# Designing a nanobody against a Clostridium HIRAN domain-containing protein

Target, the HIRAN domain-containing protein (possibly a single domain of it): MKDNVIIIGYKDTEFENDKKEKISLIKVSYLTKNNGEAIGYLPSQTTFKDLDKQRILQSLDCVPGLFEAEYGVVPGKNNKPELKVISFNFVKPIQISSLFESK

Starting nanobody, numbered sequentially like the target: QVQLVESGGGLVQAGGSLRLSCAASGSISSLKIMGWYRQAPGKERELVAAIILQTYIKYADSVKGRFTISRDNAKNTVYLQMNSLKPEDTAVYYCNFRNLYPGGDLFRSDEYWGKGTPVTVSS

Computed backbone of the complex, before any changes:
Amino acid sequence: MKDNVIIIGYKDTEFENDKKEKISLIKVSYLTKNNGEAIGYLPSQTTFKDLDKQRILQSLDCVPGLFEAEYGVVPGKNNKPELKVISFNFVKPIQISSLFESK
Amino acid sequence: QVQLVESGGGLVQAGGSLRLSCAASGSISSLKIMGWYRQAPGKERELVAAIILQTYIKYADSVKGRFTISRDNAKNTVYLQMNSLKPEDTAVYYCNFRNLYPGGDLFRSDEYWGKGTPVTVSS
Repeated sequence: MKDNVIIIGYKDTEFENDKKEKISLIKVSYLTKNNGEAIGYLPSQTTFKDLDKQRILQSLDCVPGLFEAEYGVVPGKNNKPELKVISFNFVKPIQISSLFESK
Repeated sequence: QVQLVESGGGLVQAGGSLRLSCAASGSISSLKIMGWYRQAPGKERELVAAIILQTYIKYADSVKGRFTISRDNAKNTVYLQMNSLKPEDTAVYYCNFRNLYPGGDLFRSDEYWGKGTPVTVSS
């Protein structure tokens, strides 16, 4: 299953937790099609760790931008199927910064 | 709100077949999971089969090759064809429906359960 999304930004983070373990993750903020639950578009965020982070970073050619998101089935609690964005494919850039400029 | 109506359970001899059906009505999302869980006495409820986003099908290992899940999109109905039934298939079978909403890390869902349909497989 694939769908168009707008990636508005991401944050690449590395830190040590209290057990001195190195944590490497990326948090990707994106907009999806409005399903009638809100006026406008509420932001969503999804997280990728370690090897998945490296793969996702390679796919983020230009941000902000229009991407094709692929949804995947992942195991949840007690092997219950859940859905998550598992990949992004770059389509085209989206210019936002100029909209913040005073004129 | 989603309402679920189950049918098709009962008593059957080992080696026999049953077909369960579950009709969903109400506020149904285009992104959905429909499926069947079962719970035997003294055991936890377990997934039997699910259809995810109209295309992906998942079965429990214990039922692969014997059970077939299918759907009728026009009626928002899911079916479980249970063949080659064994006494260990004896359980209450629950229809499960989830409306899925993109966003977050794992997609959010509203989840609904049928009242349950007893299935007894005698030896």

All structures and effects described here are computed, not measured in the lab.

## K32N and L106I

Q: What do K32N in the binder's CDR1 and L106I in its CDR3 do together?

A: They give a predicted gain, and this mutant becomes the best design so far. Neither K32 nor N32 holds steady contact with the target, while I106 rests against target E82 and K84 as the leucine did. The contacts leave the gain unexplained.

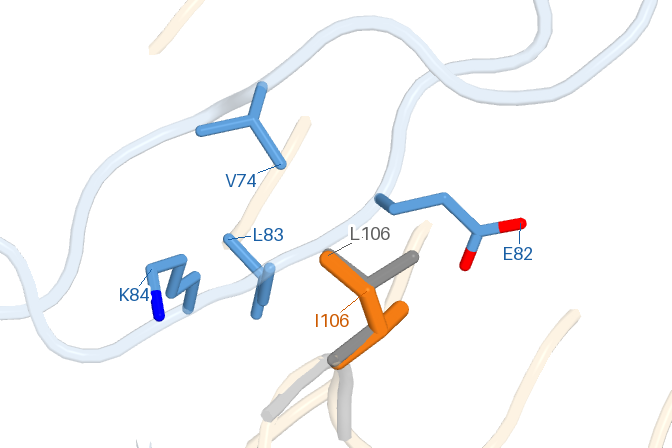
L106I beside target E82 and K84, with the old side chain in gray, the new one in orange and target residues in blue. Each close-up shows one of several predicted models, with close polar atoms joined by dashes; the text goes by what most predictions agree on, which may be fewer bonds.

## D105G and I106M

Q: How does CDR3 respond to D105G with I106M?

A: The result is a large predicted loss, with no reliable binding pose. Binder D105 had hydrogen-bonded to target Q45, T46 and T47 and formed a salt bridge with K84. Glycine has no side chain for that work, a likely cost, though the methionine may also contribute.

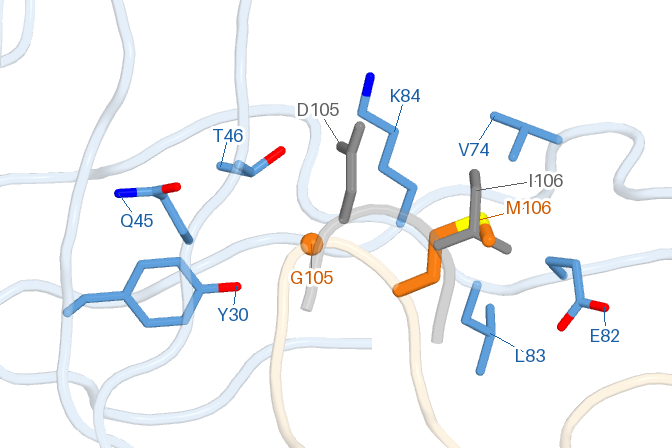
D105G and I106M near target Q45, T46, E82 and K84.

## L53W

Q: What happens with L53W in CDR2?

A: It is predicted to be neutral and is not kept. Leucine touches target M1 and L83, whereas tryptophan keeps only M1, and binder I52 loses target P81. Extra bulk here seems to offer nothing.

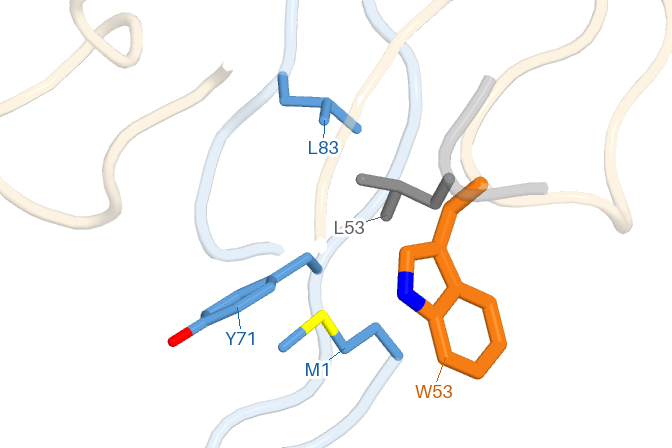
L53W with target M1, Y71 and L83.

## L53Y and D105S

Q: How does L53Y fare alongside D105S?

A: Predicted affinity is lower than for the best design so far. Tyrosine, like tryptophan, keeps only target M1. Serine merely grazes target K84, giving up the aspartate's salt bridge and hydrogen bonds, although binder G104 picks up a backbone bond to target Q45. Since the similar L53W was neutral, D105S is the likelier cause.

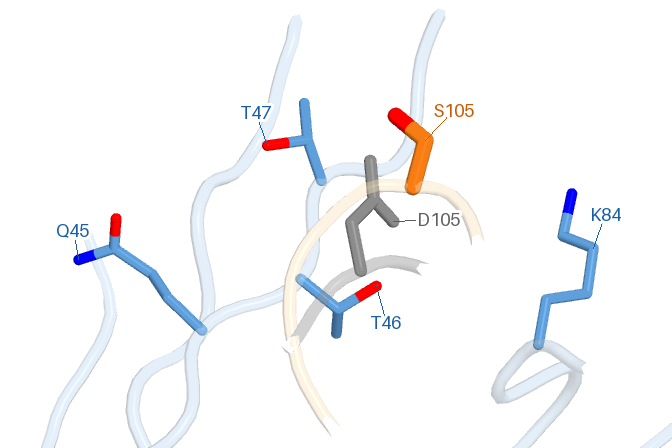
D105S with target Q45, T46, T47 and K84.

## G103S and D105S

Q: What about two serines in CDR3, G103S and D105S?

A: The pair is predicted to be strongly deleterious. Like the glycine, S103 only brushes the target around S44, while S105 again fails to replace the aspartate's polar bonds. New contacts from binder Y101 to target N35 and binder P102 to target S44 apparently cannot compensate.

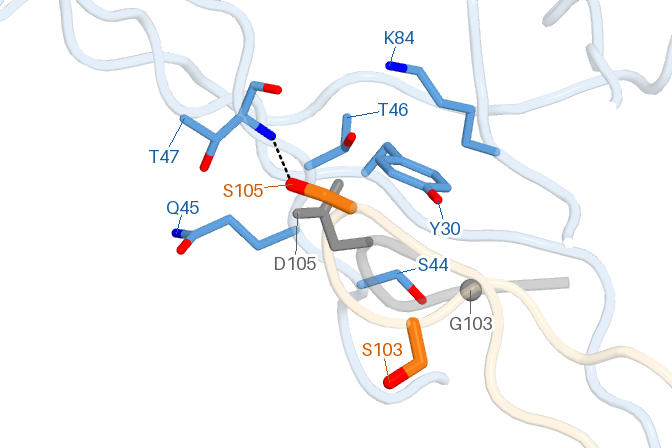
G103S and D105S near target S44, Q45, T46 and K84.

## I52L and G103V

Q: What comes of combining I52L in CDR2 with G103V in CDR3?

A: Predicted affinity is far lower, and the model finds no dependable pose. Binder I52 had leaned on target V73 and P81, and G103 lay lightly against target Y30, T32 and S44. A branched valine may crowd the loop, but the two effects cannot be separated.

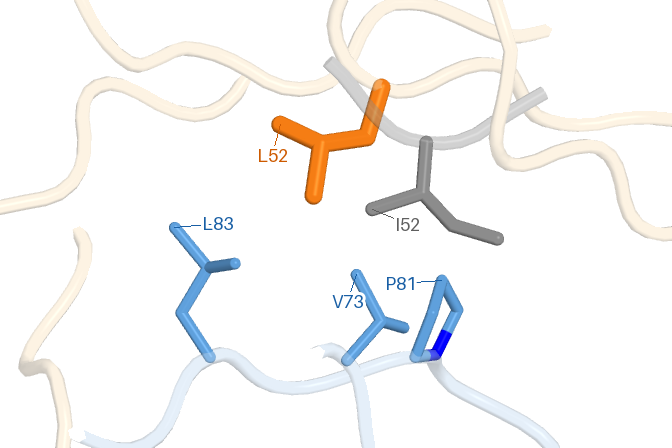
I52L with target V73, P81 and L83.

## I52V and F107M

Q: How do I52V and the CDR3 mutation F107M affect the design?

A: Together they are predicted to be neutral, so neither is kept. V52 retains target V73 and P81 and adds L83. M107 keeps the phenylalanine's packing on target Y71 and L83 and its backbone bond to L83, but loses K84 and V85. A flexible hydrophobic side chain seems a workable substitute here.

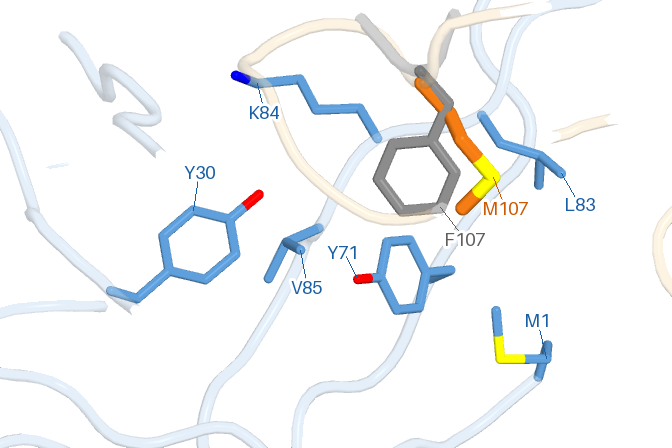
F107M with target Y71, L83, K84 and V85.

## R98S and D105S

Q: What is the effect of R98S with D105S, both in CDR3?

A: They bring a large predicted loss. Binder R98, though near the like-charged target K80, packs against it, bonds to the backbone of P81 and forms a salt bridge with E82. S98 offers only a hydrogen bond to K80, and S105 makes just glancing contact. Losing both charged anchors probably explains the drop.

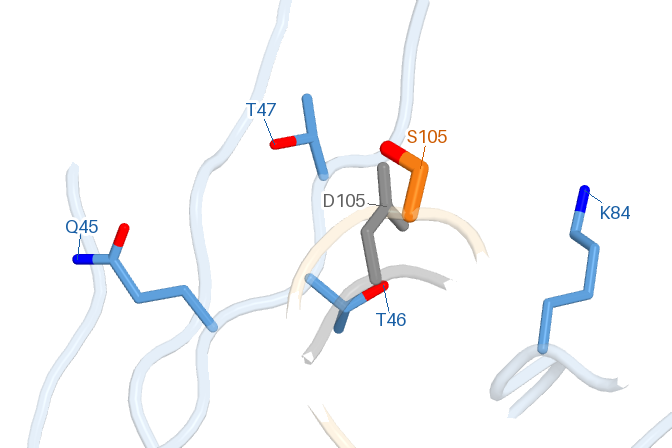
D105S beside target Q45, T46, T47 and K84.

## A50E and P102A

Q: Where do A50E in CDR2 and P102A in CDR3 lead?

A: To far lower predicted affinity, without a credible pose. Binder A50 had only skimmed target P81, and P102 sat against target Y71. Glutamate brings charge next to a nonpolar residue, while alanine lacks proline's rigidity, so either could be responsible.

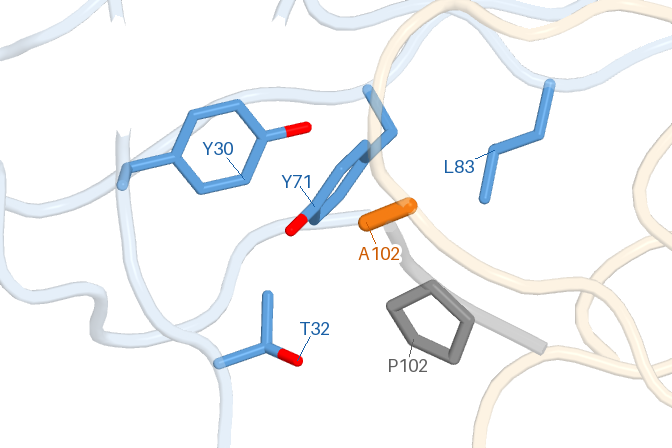
P102A with target Y30, T32, Y71 and L83.

## L31I and R98E

Q: What happens when L31I in CDR1 accompanies R98E?

A: The mutant is predicted to be strongly deleterious and has no trustworthy pose. Binder L31 had packed against target M1 and Y71. R98E reverses the charge that paired with target E82, so repulsion is plausible, although L31I cannot be cleared.

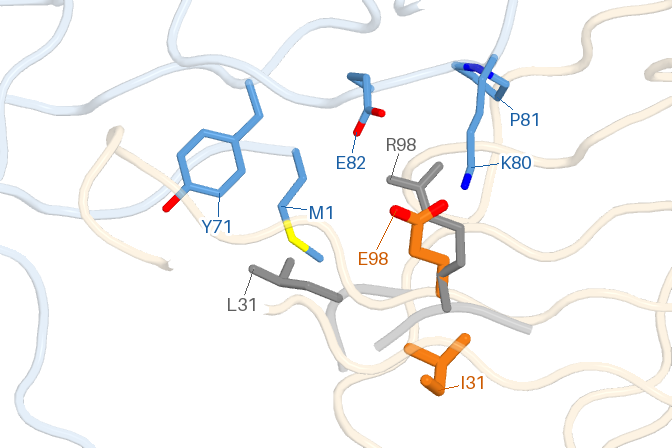
R98E and L31I, laid onto the earlier design's pose, with target M1, Y71, K80 and E82.

## L53G and Y56A

Q: What do the CDR2 mutations L53G and Y56A do?

A: Predicted affinity is higher, making this the best design so far. Binder L53 had packed on target M1 and L83, and Y56 on V73; their replacements hardly reach M1 and V73. Meanwhile, binder L31 gains contact with target L83. Trimming CDR2 may let neighboring residues settle closer, though neither mutation can be credited alone.

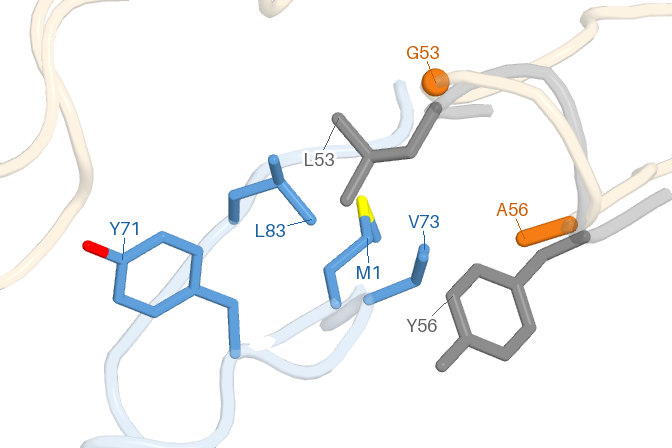
L53G and Y56A with target M1, V73 and L83.

## F107W and E111I

Q: How does CDR3 take F107W with E111I?

A: A large predicted loss follows, with no convincing pose. Tryptophan may be too big for the space binder F107 fills among target Y71, L83, K84 and V85. Isoleucine also cannot reproduce the salt bridge from binder E111 to target K80.

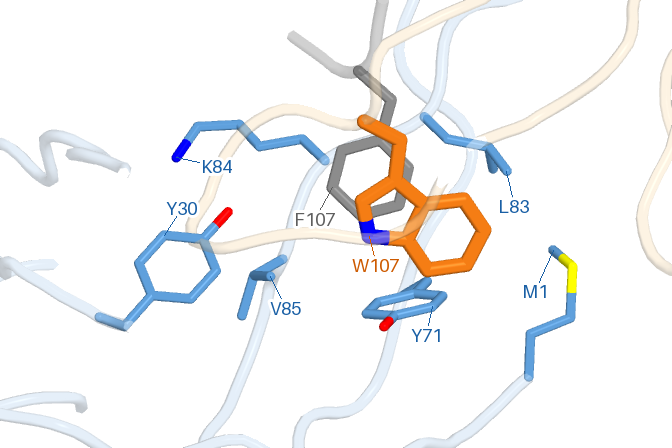
F107W, laid onto the earlier design's pose, with target Y71, L83, K84 and V85.

## I52V and F107P

Q: What if I52V is paired with F107P?

A: Predicted affinity falls sharply, and no reliable pose emerges. Binder I52 had been touching target M1, V73, P81 and L83, but valine was tolerated in an earlier mutant. That points toward proline, which lacks both the aromatic ring and the amide hydrogen that position 107 can offer the backbone of target L83.

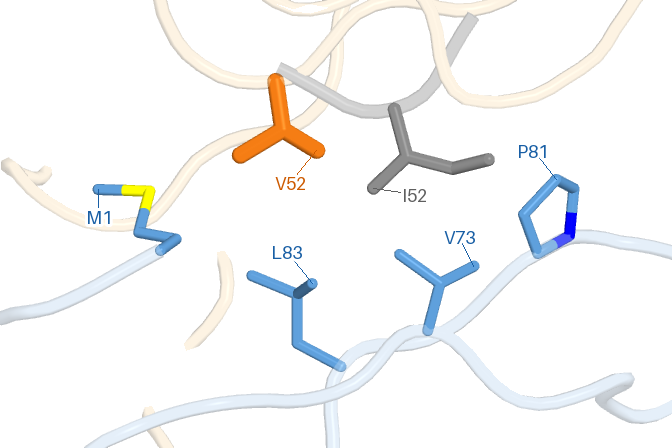
I52V with target M1, V73, P81 and L83.

## P102G

Q: What does P102G do on its own?

A: It is predicted to be strongly deleterious. Proline packed against target Y71 and made a backbone hydrogen bond to T32, whereas glycine only grazes S44. Binder I52 also loses target V73, P81 and L83, with binder I57 taking over V73 and P81. The proline probably helps hold CDR3 in shape.

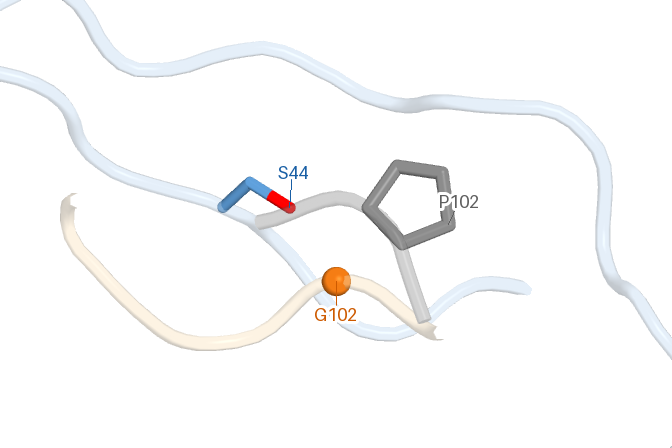
P102G near target S44, with the old binder laid onto the new pose.

## I33F and D105Y

Q: How do the aromatic mutations I33F in CDR1 and D105Y fare?

A: They produce a large predicted loss and no dependable pose. Binder I33 had only light contact with target P81, and phenylalanine may not fit there. Tyrosine removes the charge facing target K84 and probably disrupts the bonds to Q45 and T46.

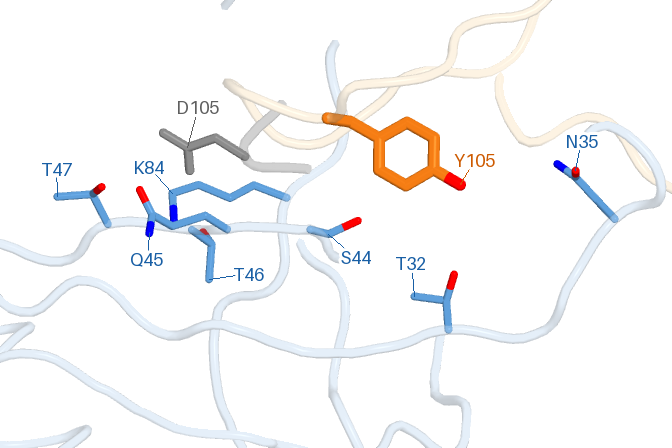
D105Y, laid onto the earlier design's pose, with target Q45, T46, T47 and K84.

## L100T

Q: What follows from L100T in CDR3?

A: It is predicted to be beneficial, and the mutant becomes the best design so far. Threonine keeps the leucine's contact with target L83, which binder I33 now reaches too. Binder I57 replaces I52 against target V73 and P81. The smaller side chain may allow a snugger fit around L83.

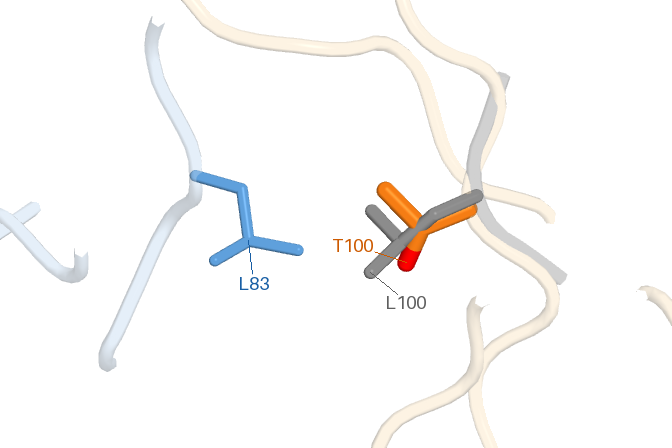
L100T with target L83.

## I57F

Q: What is the effect of I57F in CDR2?

A: Predicted affinity is much lower. Isoleucine touches both target V73 and P81, while phenylalanine keeps only V73. A compact, branched side chain seems to suit this patch better than a flat ring.

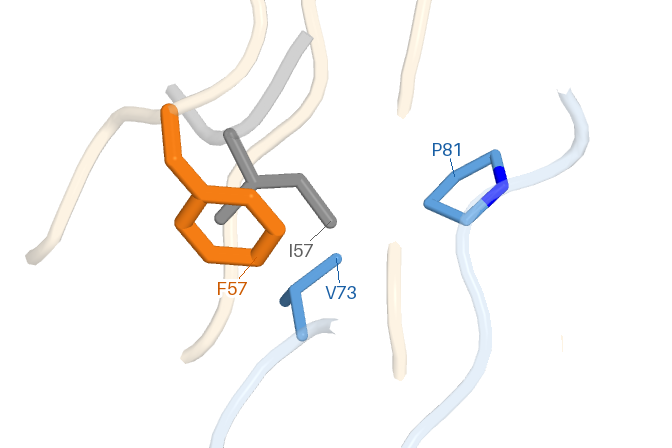
I57F with target V73 and P81.

## G103P

Q: How does the design respond to G103P?

A: This is a large predicted loss, with no credible pose. Binder G103 makes only faint contact with target Y30, T32 and S44, so its value probably lies in its small size or backbone freedom. That would also fit the serine and valine mutants, though both carried second mutations.

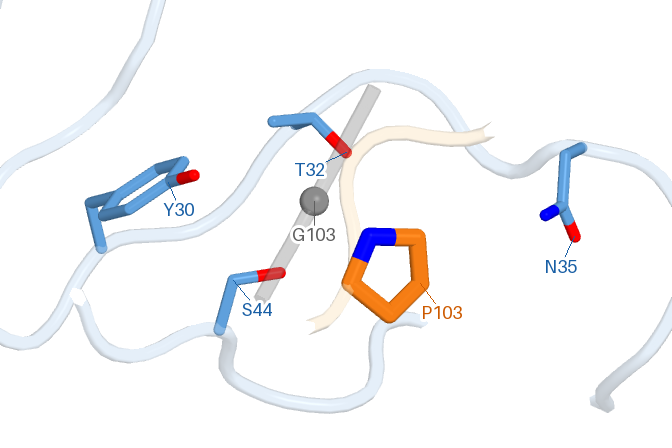
G103P with target Y30, T32, N35 and S44.

## The final design

The best design overall carries K32N, L53G, Y56A, L100T and L106I. Its interface is confidently modelled, and its predicted affinity is far higher than at the start.

Final sequence: QVQLVESGGGLVQAGGSLRLSCAASGSISSLNIMGWYRQAPGKERELVAAIIGQTAIKYADSVKGRFTISRDNAKNTVYLQMNSLKPEDTAVYYCNFRNTYPGGDIFRSDEYWGKGTPVTVSS

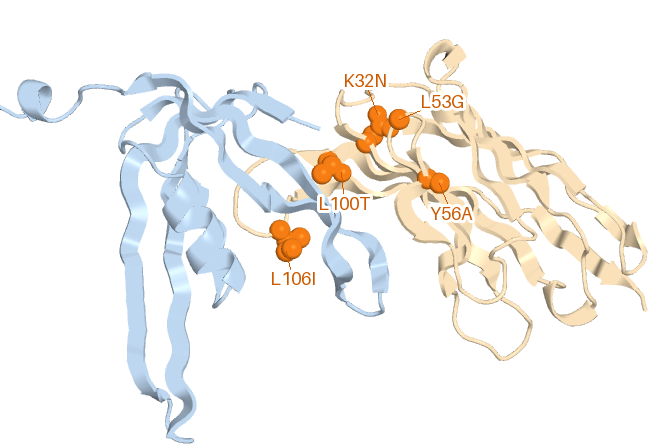
The final complex, with the target in pale blue, the binder in pale orange and side chains that differ from the start as orange spheres.

## What this target wants

The predictions favor a CDR3 anchored by charge: binder D105 against target Q45, T46, T47 and K84, and binder R98 against target E82. Binder R108 and E111 add salt bridges to target E37 and K80, though neither was tested alone. Position 107 suits phenylalanine, or perhaps methionine, bonded to the backbone of target L83, with I106 packing beside it. P102 and G103 appear to preserve the loop's shape.

The target's nonpolar surface of M1, Y71, V73, P81 and L83 is best met by modest side chains: binder L31, I33, I52, I57 and T100, with small residues at 53 and 56. The predictions argue against replacing D105, R98, P102 or G103, putting phenylalanine at 57 and, less certainly, using proline or tryptophan at 107.